Target, a DUF1311 domain-containing protein from Cyanobacteriota: MQANSANSSSQSNPRSGAIDCSNPQTQQEMNQCAAQGYENADRELQAMYQQMQGQMSDNARSQLETAQKEWVEFRTAECHLEAKANEGGSMYPTVLYRCMERVTRDRMKQLQEQVNVKRQIVN

Starting design, a 72-residue minibinder: MKIDGYSEEELFEQFRIQVRYHRRRRLLEDDDDDDETIERLEAEARRLIKEEMAAGGSLEGLKREFRAILAA

Predicted complex (target, then binder):
Amino acid sequence: MQANSANSSSQSNPRSGAIDCSNPQTQQEMNQCAAQGYENADRELQAMYQQMQGQMSDNARSQLETAQKEWVEFRTAECHLEAKANEGGSMYPTVLYRCMERVTRDRMKQLQEQVNVKRQIVN
Amino acid sequence: MKIDGYSEEELFEQFRIQVRYHRRRRLLEDDDDDDETIERLEAEARRLIKEEMAAGGSLEGLKREFRAILAA
């Protein structure tokens, strides 16, 4: 009777966080790069959001908080609609995260524009 | 009936989220549409969803109609 060796736990994750996103070569690399692009944009938006909150009254901060909650719901709804045709396929993460990055960067532009318009009116 | 796996109520909920966000820019109080305007947009969306379902339409067609409503 042959004794089986214990299964090794040395199986590595085939993906790493250090891929070159200037020229992804596989669908898996495209998916990782799309996720990274979204994560970068979300981090930038969170920094902008925190900076804005630090300069606001309690009432203005509460209003921004409500608007941001509604925007997060919008981002989810919009990008799942956009990616629906790819659901269950290998391209789904790329389509989803590229949409999420685009919507997130549009939000940063929208917030900056609303602040600029308010300053012009007051001035 | 469904469009691309979405029921009428699911499509309406997605439109409701989009109209609330798009027409309520809550950073500045003066930017919001009033509740009456929002209710009219939501009623129009329900009508369009039912029409698209009756016509055997597509999610892409419905998305174009939603964008047109939200741009007005």

The site lies on the target's helices, where aromatic W71 and F74 and aliphatic A77 and L81 sit among polar residues such as E70, E78, K84 and Q110. The binder's first helix runs along this surface: Q14 meets target L81, I17 and Q18 meet F74, Y21 meets W71 and F74, and L27 and L28 reach Q114. Binder Y6, in a loop, and L59, in the third helix, both lie against target L81 and K84.

All structures and outcomes here come from computation, and no affinity has been measured.

## Mutant 1: Q18→N

Q18→N leaves the modelled interface about as good as before. The shorter amide still touches target F74 but gives up glutamine's hydrogen bond to E78, which suggests that this bond contributes little. The starting design is retained.

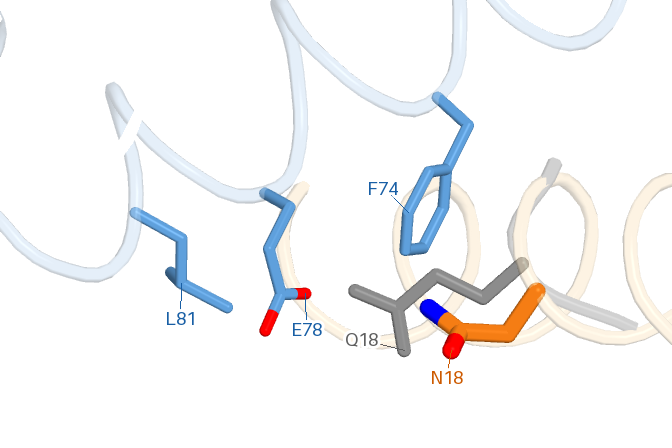
Q18→N near target F74, E78 and L81, with the old side chain gray, the new one orange and target residues blue. These views use one predicted model apiece and draw its polar contacts as dashes; the text goes by what most predictions agree on, which may be fewer bonds.

## Mutant 2: L27→V

L27→V brings no predicted gain or loss and is not kept. Leucine rests against target L64 and Q114. The mutant's placement is uncertain, so whether the shorter valine preserves these contacts is unknown.

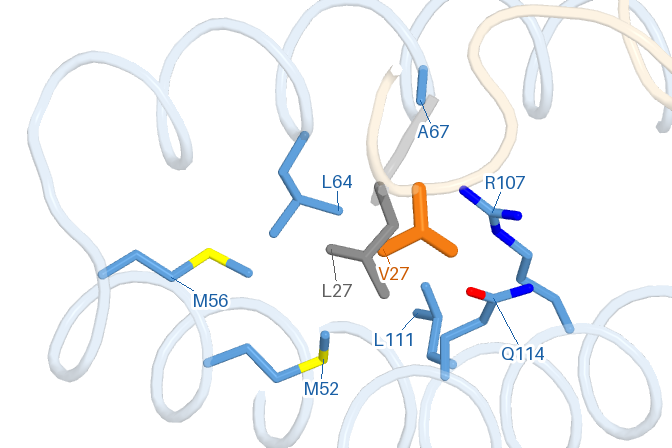
L27→V near target L64, A67 and Q114.

## Mutant 3: I17→T

I17→T is expected to hurt and is set aside. Isoleucine lies against target E73, F74 and A77. The mutant cannot be positioned reliably, but a smaller, more polar threonine would plausibly fit this largely nonpolar patch less well.

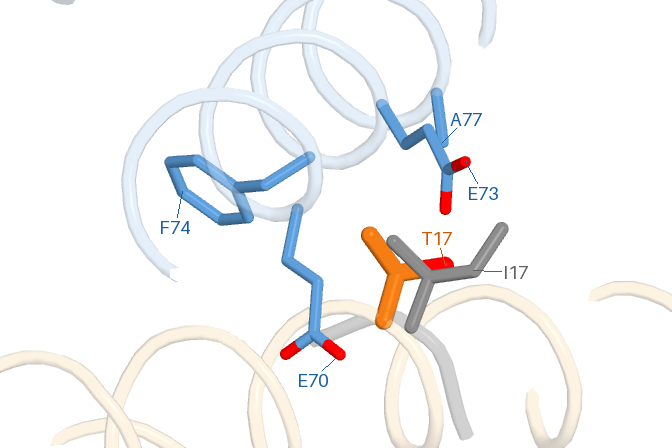
I17→T near target E73, F74 and A77.

## Mutant 4: L59→Q

With L59→Q, the modelled interface deteriorates, so leucine stays. It contacts target L81 and K84, whose long side chain offers carbon surface as well as charge. Glutamine's position is uncertain, but its amide may be a poor partner for that surface.

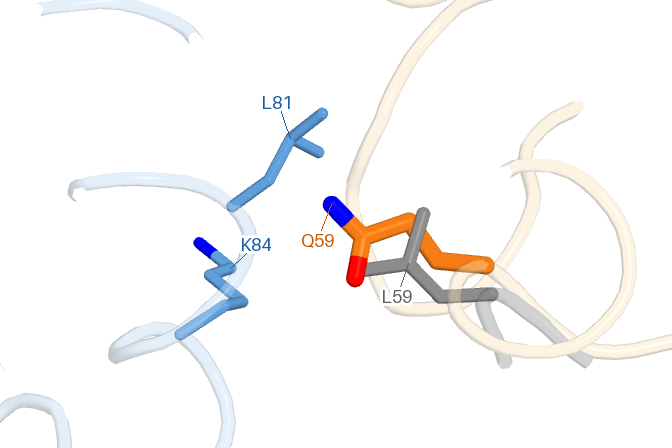
L59→Q near target L81 and K84, with the mutant laid onto the earlier design's pose.

## Mutant 5: R26→K

R26→K is predicted to be neutral and is not adopted. Arginine only grazes target A67, and lysine preserves the charge. A mild substitution at the margin may matter little, though the mutant has no dependable pose to confirm this.

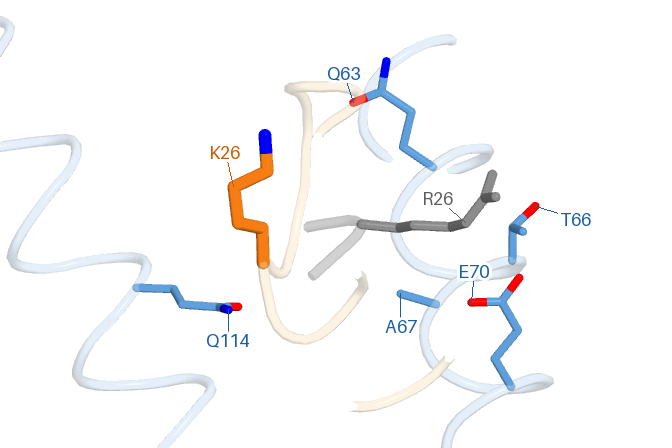
R26→K near target T66, A67 and E70, with the mutant laid onto the earlier design's pose.

## Mutant 6: L28→D

The L28→D mutant is expected to be a weaker binder and is dropped. Leucine lies along target Q114 and K118. Aspartate might seem a partner for the lysine, but no reliable pose supports that pairing. Its short, charged side chain may suit this spot, or the binder's helix, poorly.

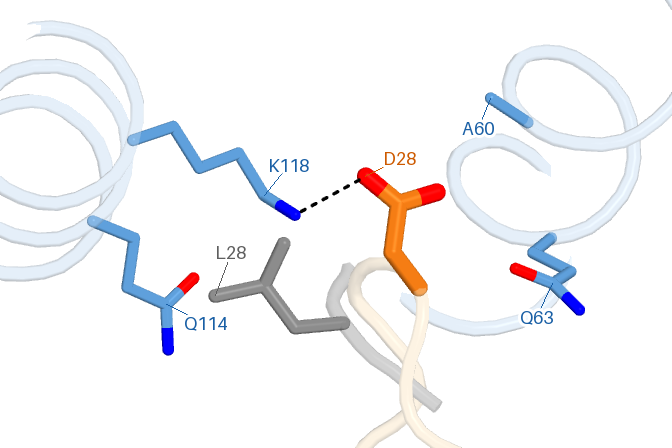
L28→D near target Q114 and K118.

## Mutant 7: Q18→I

Q18→I yields a predicted gain and becomes the best design so far. Isoleucine gives up the hydrogen bond to target E78, keeps F74 and adds A77. Elsewhere, binder K63 gains a hydrogen bond to the backbone of target L81, while binder I17 loses touch with F74. Since asparagine shed the same bond without benefit, the added nonpolar contact is a likely cause.

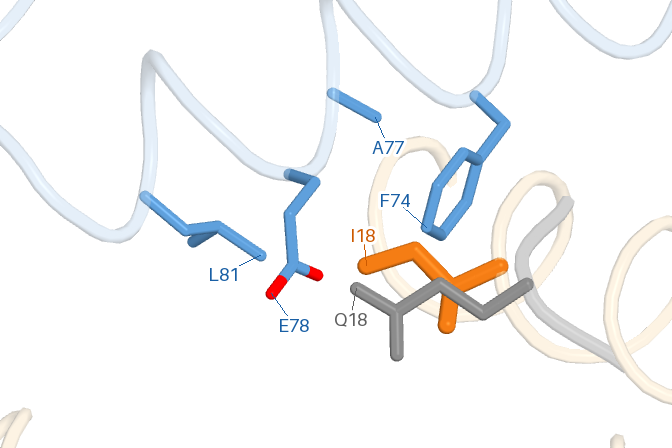
Q18→I near target F74, A77, E78 and L81.

## Mutant 8: R25→L

R25→L produces a large predicted loss and is not carried forward. Arginine only brushes target R107, Q110 and Q114, and the mutant's placement is unresolved. Such faint contacts do not explain so large an effect.

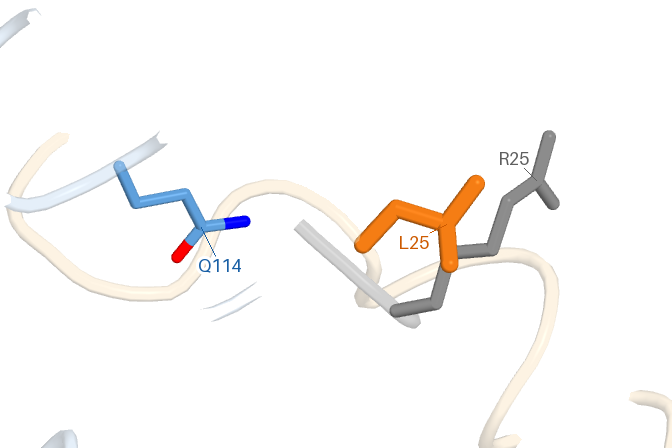
R25→L near target Q114.

## Mutant 9: F15→K

F15→K is expected to reduce affinity sharply, so phenylalanine remains. Its ring lies against target L81. The mutant cannot be placed with confidence, but a charged lysine would be a poor substitute in a hydrophobic contact.

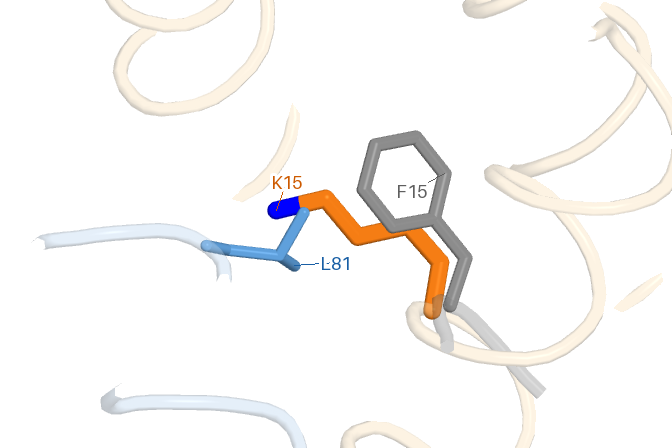
F15→K near target L81.

## Mutant 10: Q14→I

With Q14→I, the modelled interface improves, giving a new best design so far. Glutamine touches target A77 and L81, whereas isoleucine touches only L81. Binder L59 and K63 also settle against L81, although K63 loses its backbone hydrogen bond and binder I18 loses A77. A more hydrophobic surround for L81 plausibly outweighs these losses.

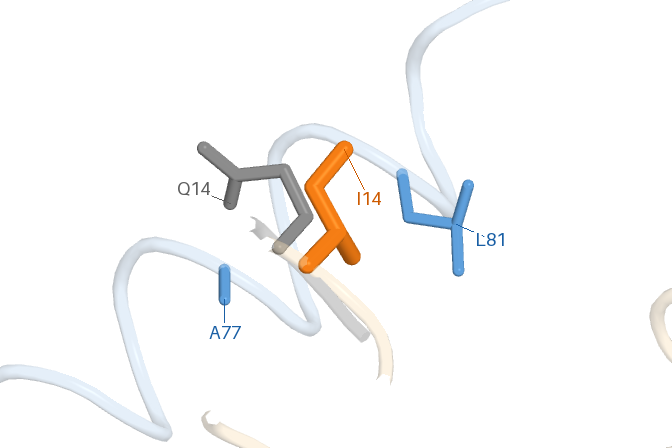
Q14→I near target A77 and L81.

## Mutant 11: Y6→F

Y6→F makes no appreciable predicted difference, and tyrosine stays. In the best design so far, this loop residue contacts target K84, while phenylalanine also reaches H80 and L81. The hydroxyl appears dispensable, and extra neighbours alone do not ensure a gain.

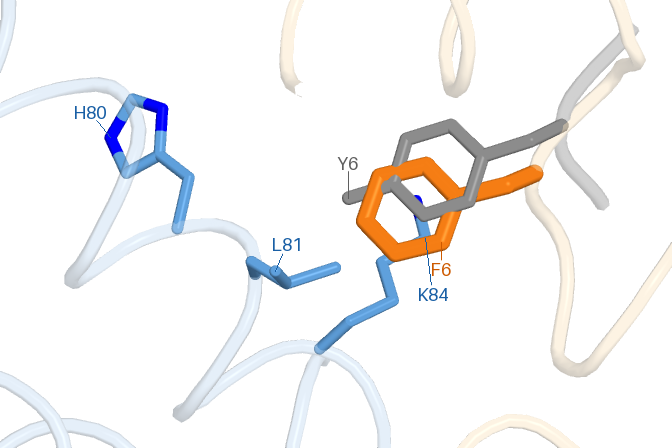
Y6→F near target H80, L81 and K84.

## Mutant 12: L28→Y

L28→Y is expected neither to help nor to hurt and is not kept. Leucine touches target K118, while tyrosine makes no lasting contact with the target. That contact thus seems expendable, and the earlier loss with aspartate may reflect its charge or low helix propensity.

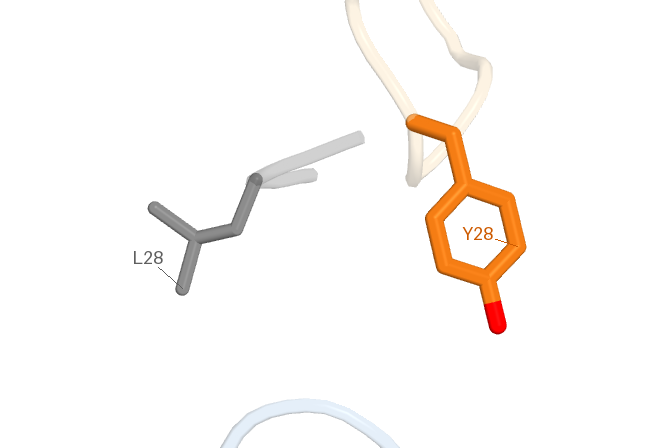
L28→Y, with the old binder laid onto the new pose and no target residue close enough to draw.

## Mutant 13: F15→W

The modelled interface deteriorates badly with F15→W, which is discarded. Phenylalanine now only skims target L81, and tryptophan holds no stable target contact. Binder R24 also loses its salt bridge to target E70. Being aromatic is evidently not enough, and the larger ring may disturb how the binder's helix sits.

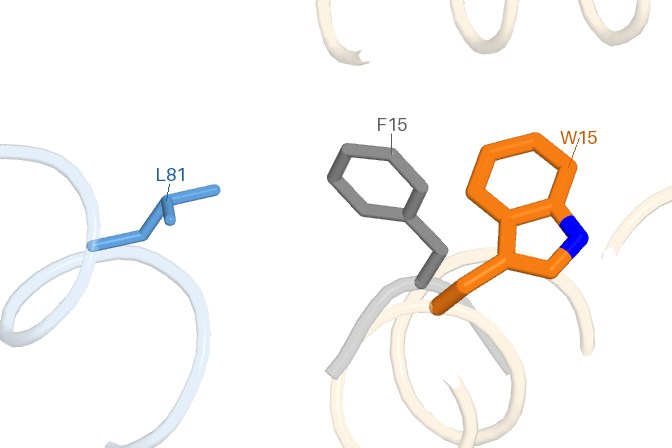
F15→W near target L81.

## Mutant 14: I17→Y

The I17→Y mutant is expected to be a much weaker binder and is dropped. Isoleucine fits against target E73, F74 and A77, while tyrosine cannot be reliably located. With threonine also unfavorable, this spot appears to need a nonpolar side chain of moderate size.

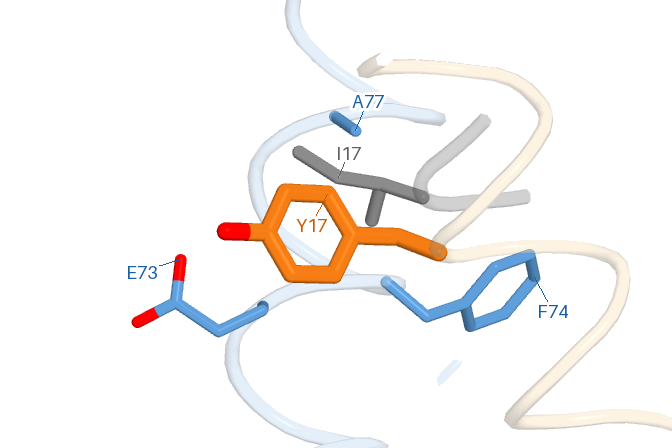
I17→Y near target E73, F74 and A77.

## Mutant 15: F15→R

F15→R gives a steep predicted loss, and phenylalanine is again retained. The mutant's pose is uncertain. A light touch on target L81 hardly explains why lysine, tryptophan and arginine all fare so poorly, so F15 may also support the binder's own fold.

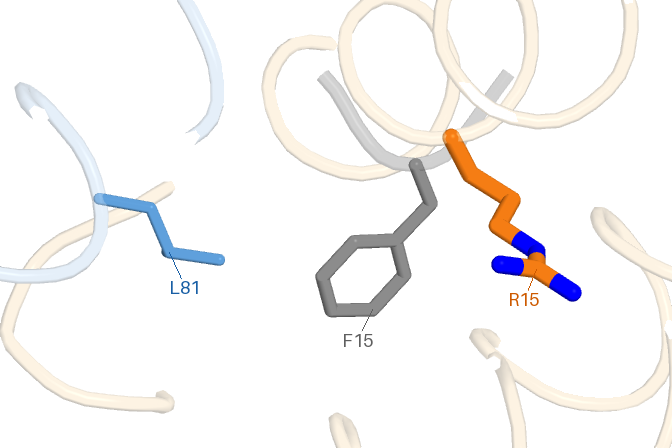
F15→R near target L81.

## Mutant 16: Y6→W

Y6→W is expected to enhance affinity and becomes the best design so far. Tryptophan keeps target K84 and adds L81. Binder D4 now lies against K84 and hydrogen-bonds to it through its own backbone, and binder I18 regains A77, while L59 loses L81. Phenylalanine reached L81 without benefit, so the broader ring or the new loop contacts may make the difference.

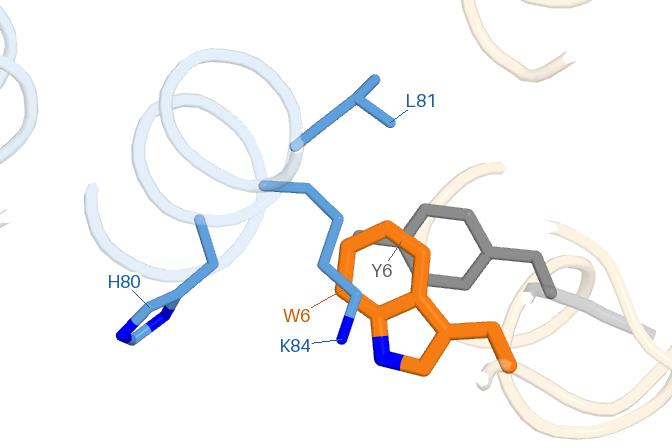
Y6→W near target H80, L81 and K84.

## Mutant 17: Y21→W and R25→L

Together, Y21→W and R25→L are expected to help, and both enter the best design so far. Tryptophan keeps tyrosine's contacts with target W71 and F74 and extends to A67, E70 and R107. Leucine rests against target Q110, replacing a hydrogen bond from the backbone of R25. Binder R24 gains contacts with target A67 and E70.

The larger ring may cover the aromatic patch more fully, but Y21→W is never tested alone, so the gain belongs to the pair. R25→L by itself caused a large predicted loss in an earlier design, which suggests that its effect depends on context.

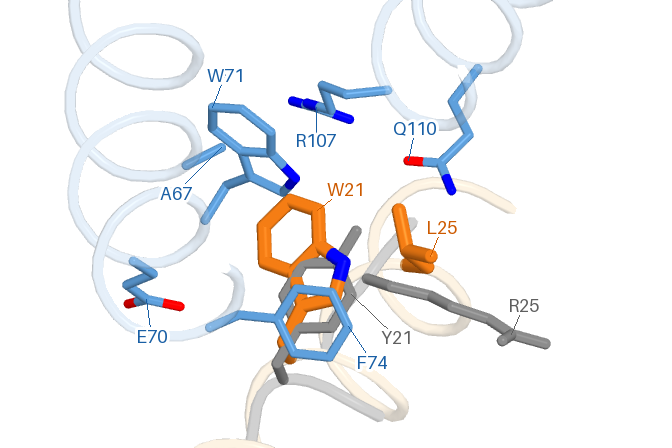
Y21→W and R25→L near target W71, F74, R107 and Q110.

## Mutant 18: E52→H

E52→H leaves predicted binding essentially unchanged and is not adopted. At this position in the binder's second helix, neither side chain maintains contact with the target, consistent with the lack of effect.

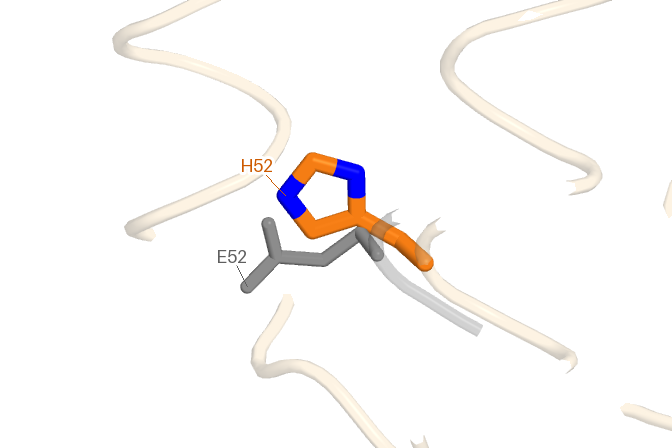
E52→H, with no target residue close enough to draw.

## Mutant 19: R67→L

R67→L is expected to reduce affinity, so arginine stays. From the binder's third helix it forms salt bridges with target E78 and E82, whereas leucine makes no persistent contact. This acidic edge appears to reward a long, positively charged side chain.

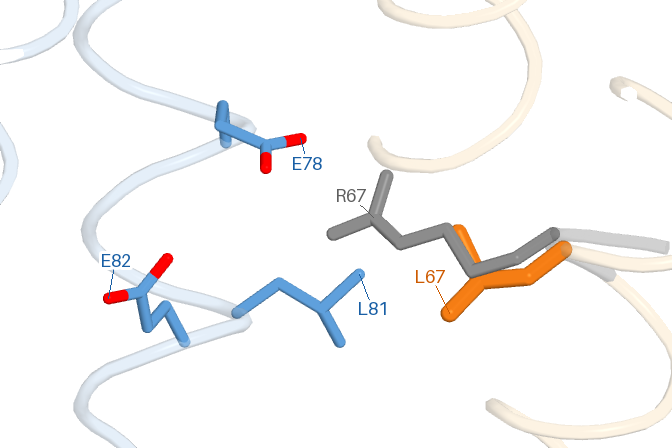
R67→L near target E78, L81 and E82.

## What the target wants

The best design overall is mutant 17: MKIDGWSEEELFEIFRIIVRWHRRLRLLEDDDDDDETIERLEAEARRLIKEEMAAGGSLEGLKREFRAILAA

It carries Y6→W, Q14→I, Q18→I, Y21→W and R25→L. Its interface is confidently modelled, and it is expected to be a much stronger binder than the starting design.

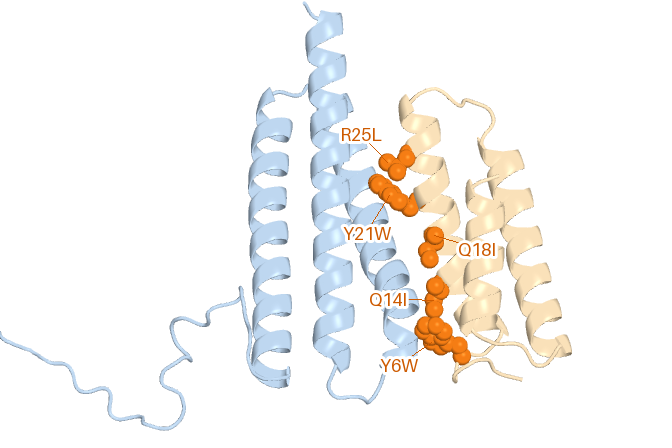
The final complex, with the target pale blue, the binder pale orange and side chains that differ from the start as orange spheres.

The predictions favor a hydrophobic stripe on the binder's first helix, with isoleucine at 14, 17 and 18 covering target F74, A77 and L81. They favor tryptophan at binder position 6, against target L81 and K84, and the pairing of W21, over target W71 and F74, with L25 beside Q110. Binder F15 and L59 are best preserved. At the acidic edges, the favored design keeps R67 opposite target E78 and E82, and R24 opposite E70.

The predictions argue against threonine or tyrosine at binder position 17, charge or extra bulk at 15, aspartate at 28, glutamine at 59, leucine at 67, and introducing L25 on its own. Overall, they favor closely fitted nonpolar side chains at the centre of the site and complementary charges at its rim.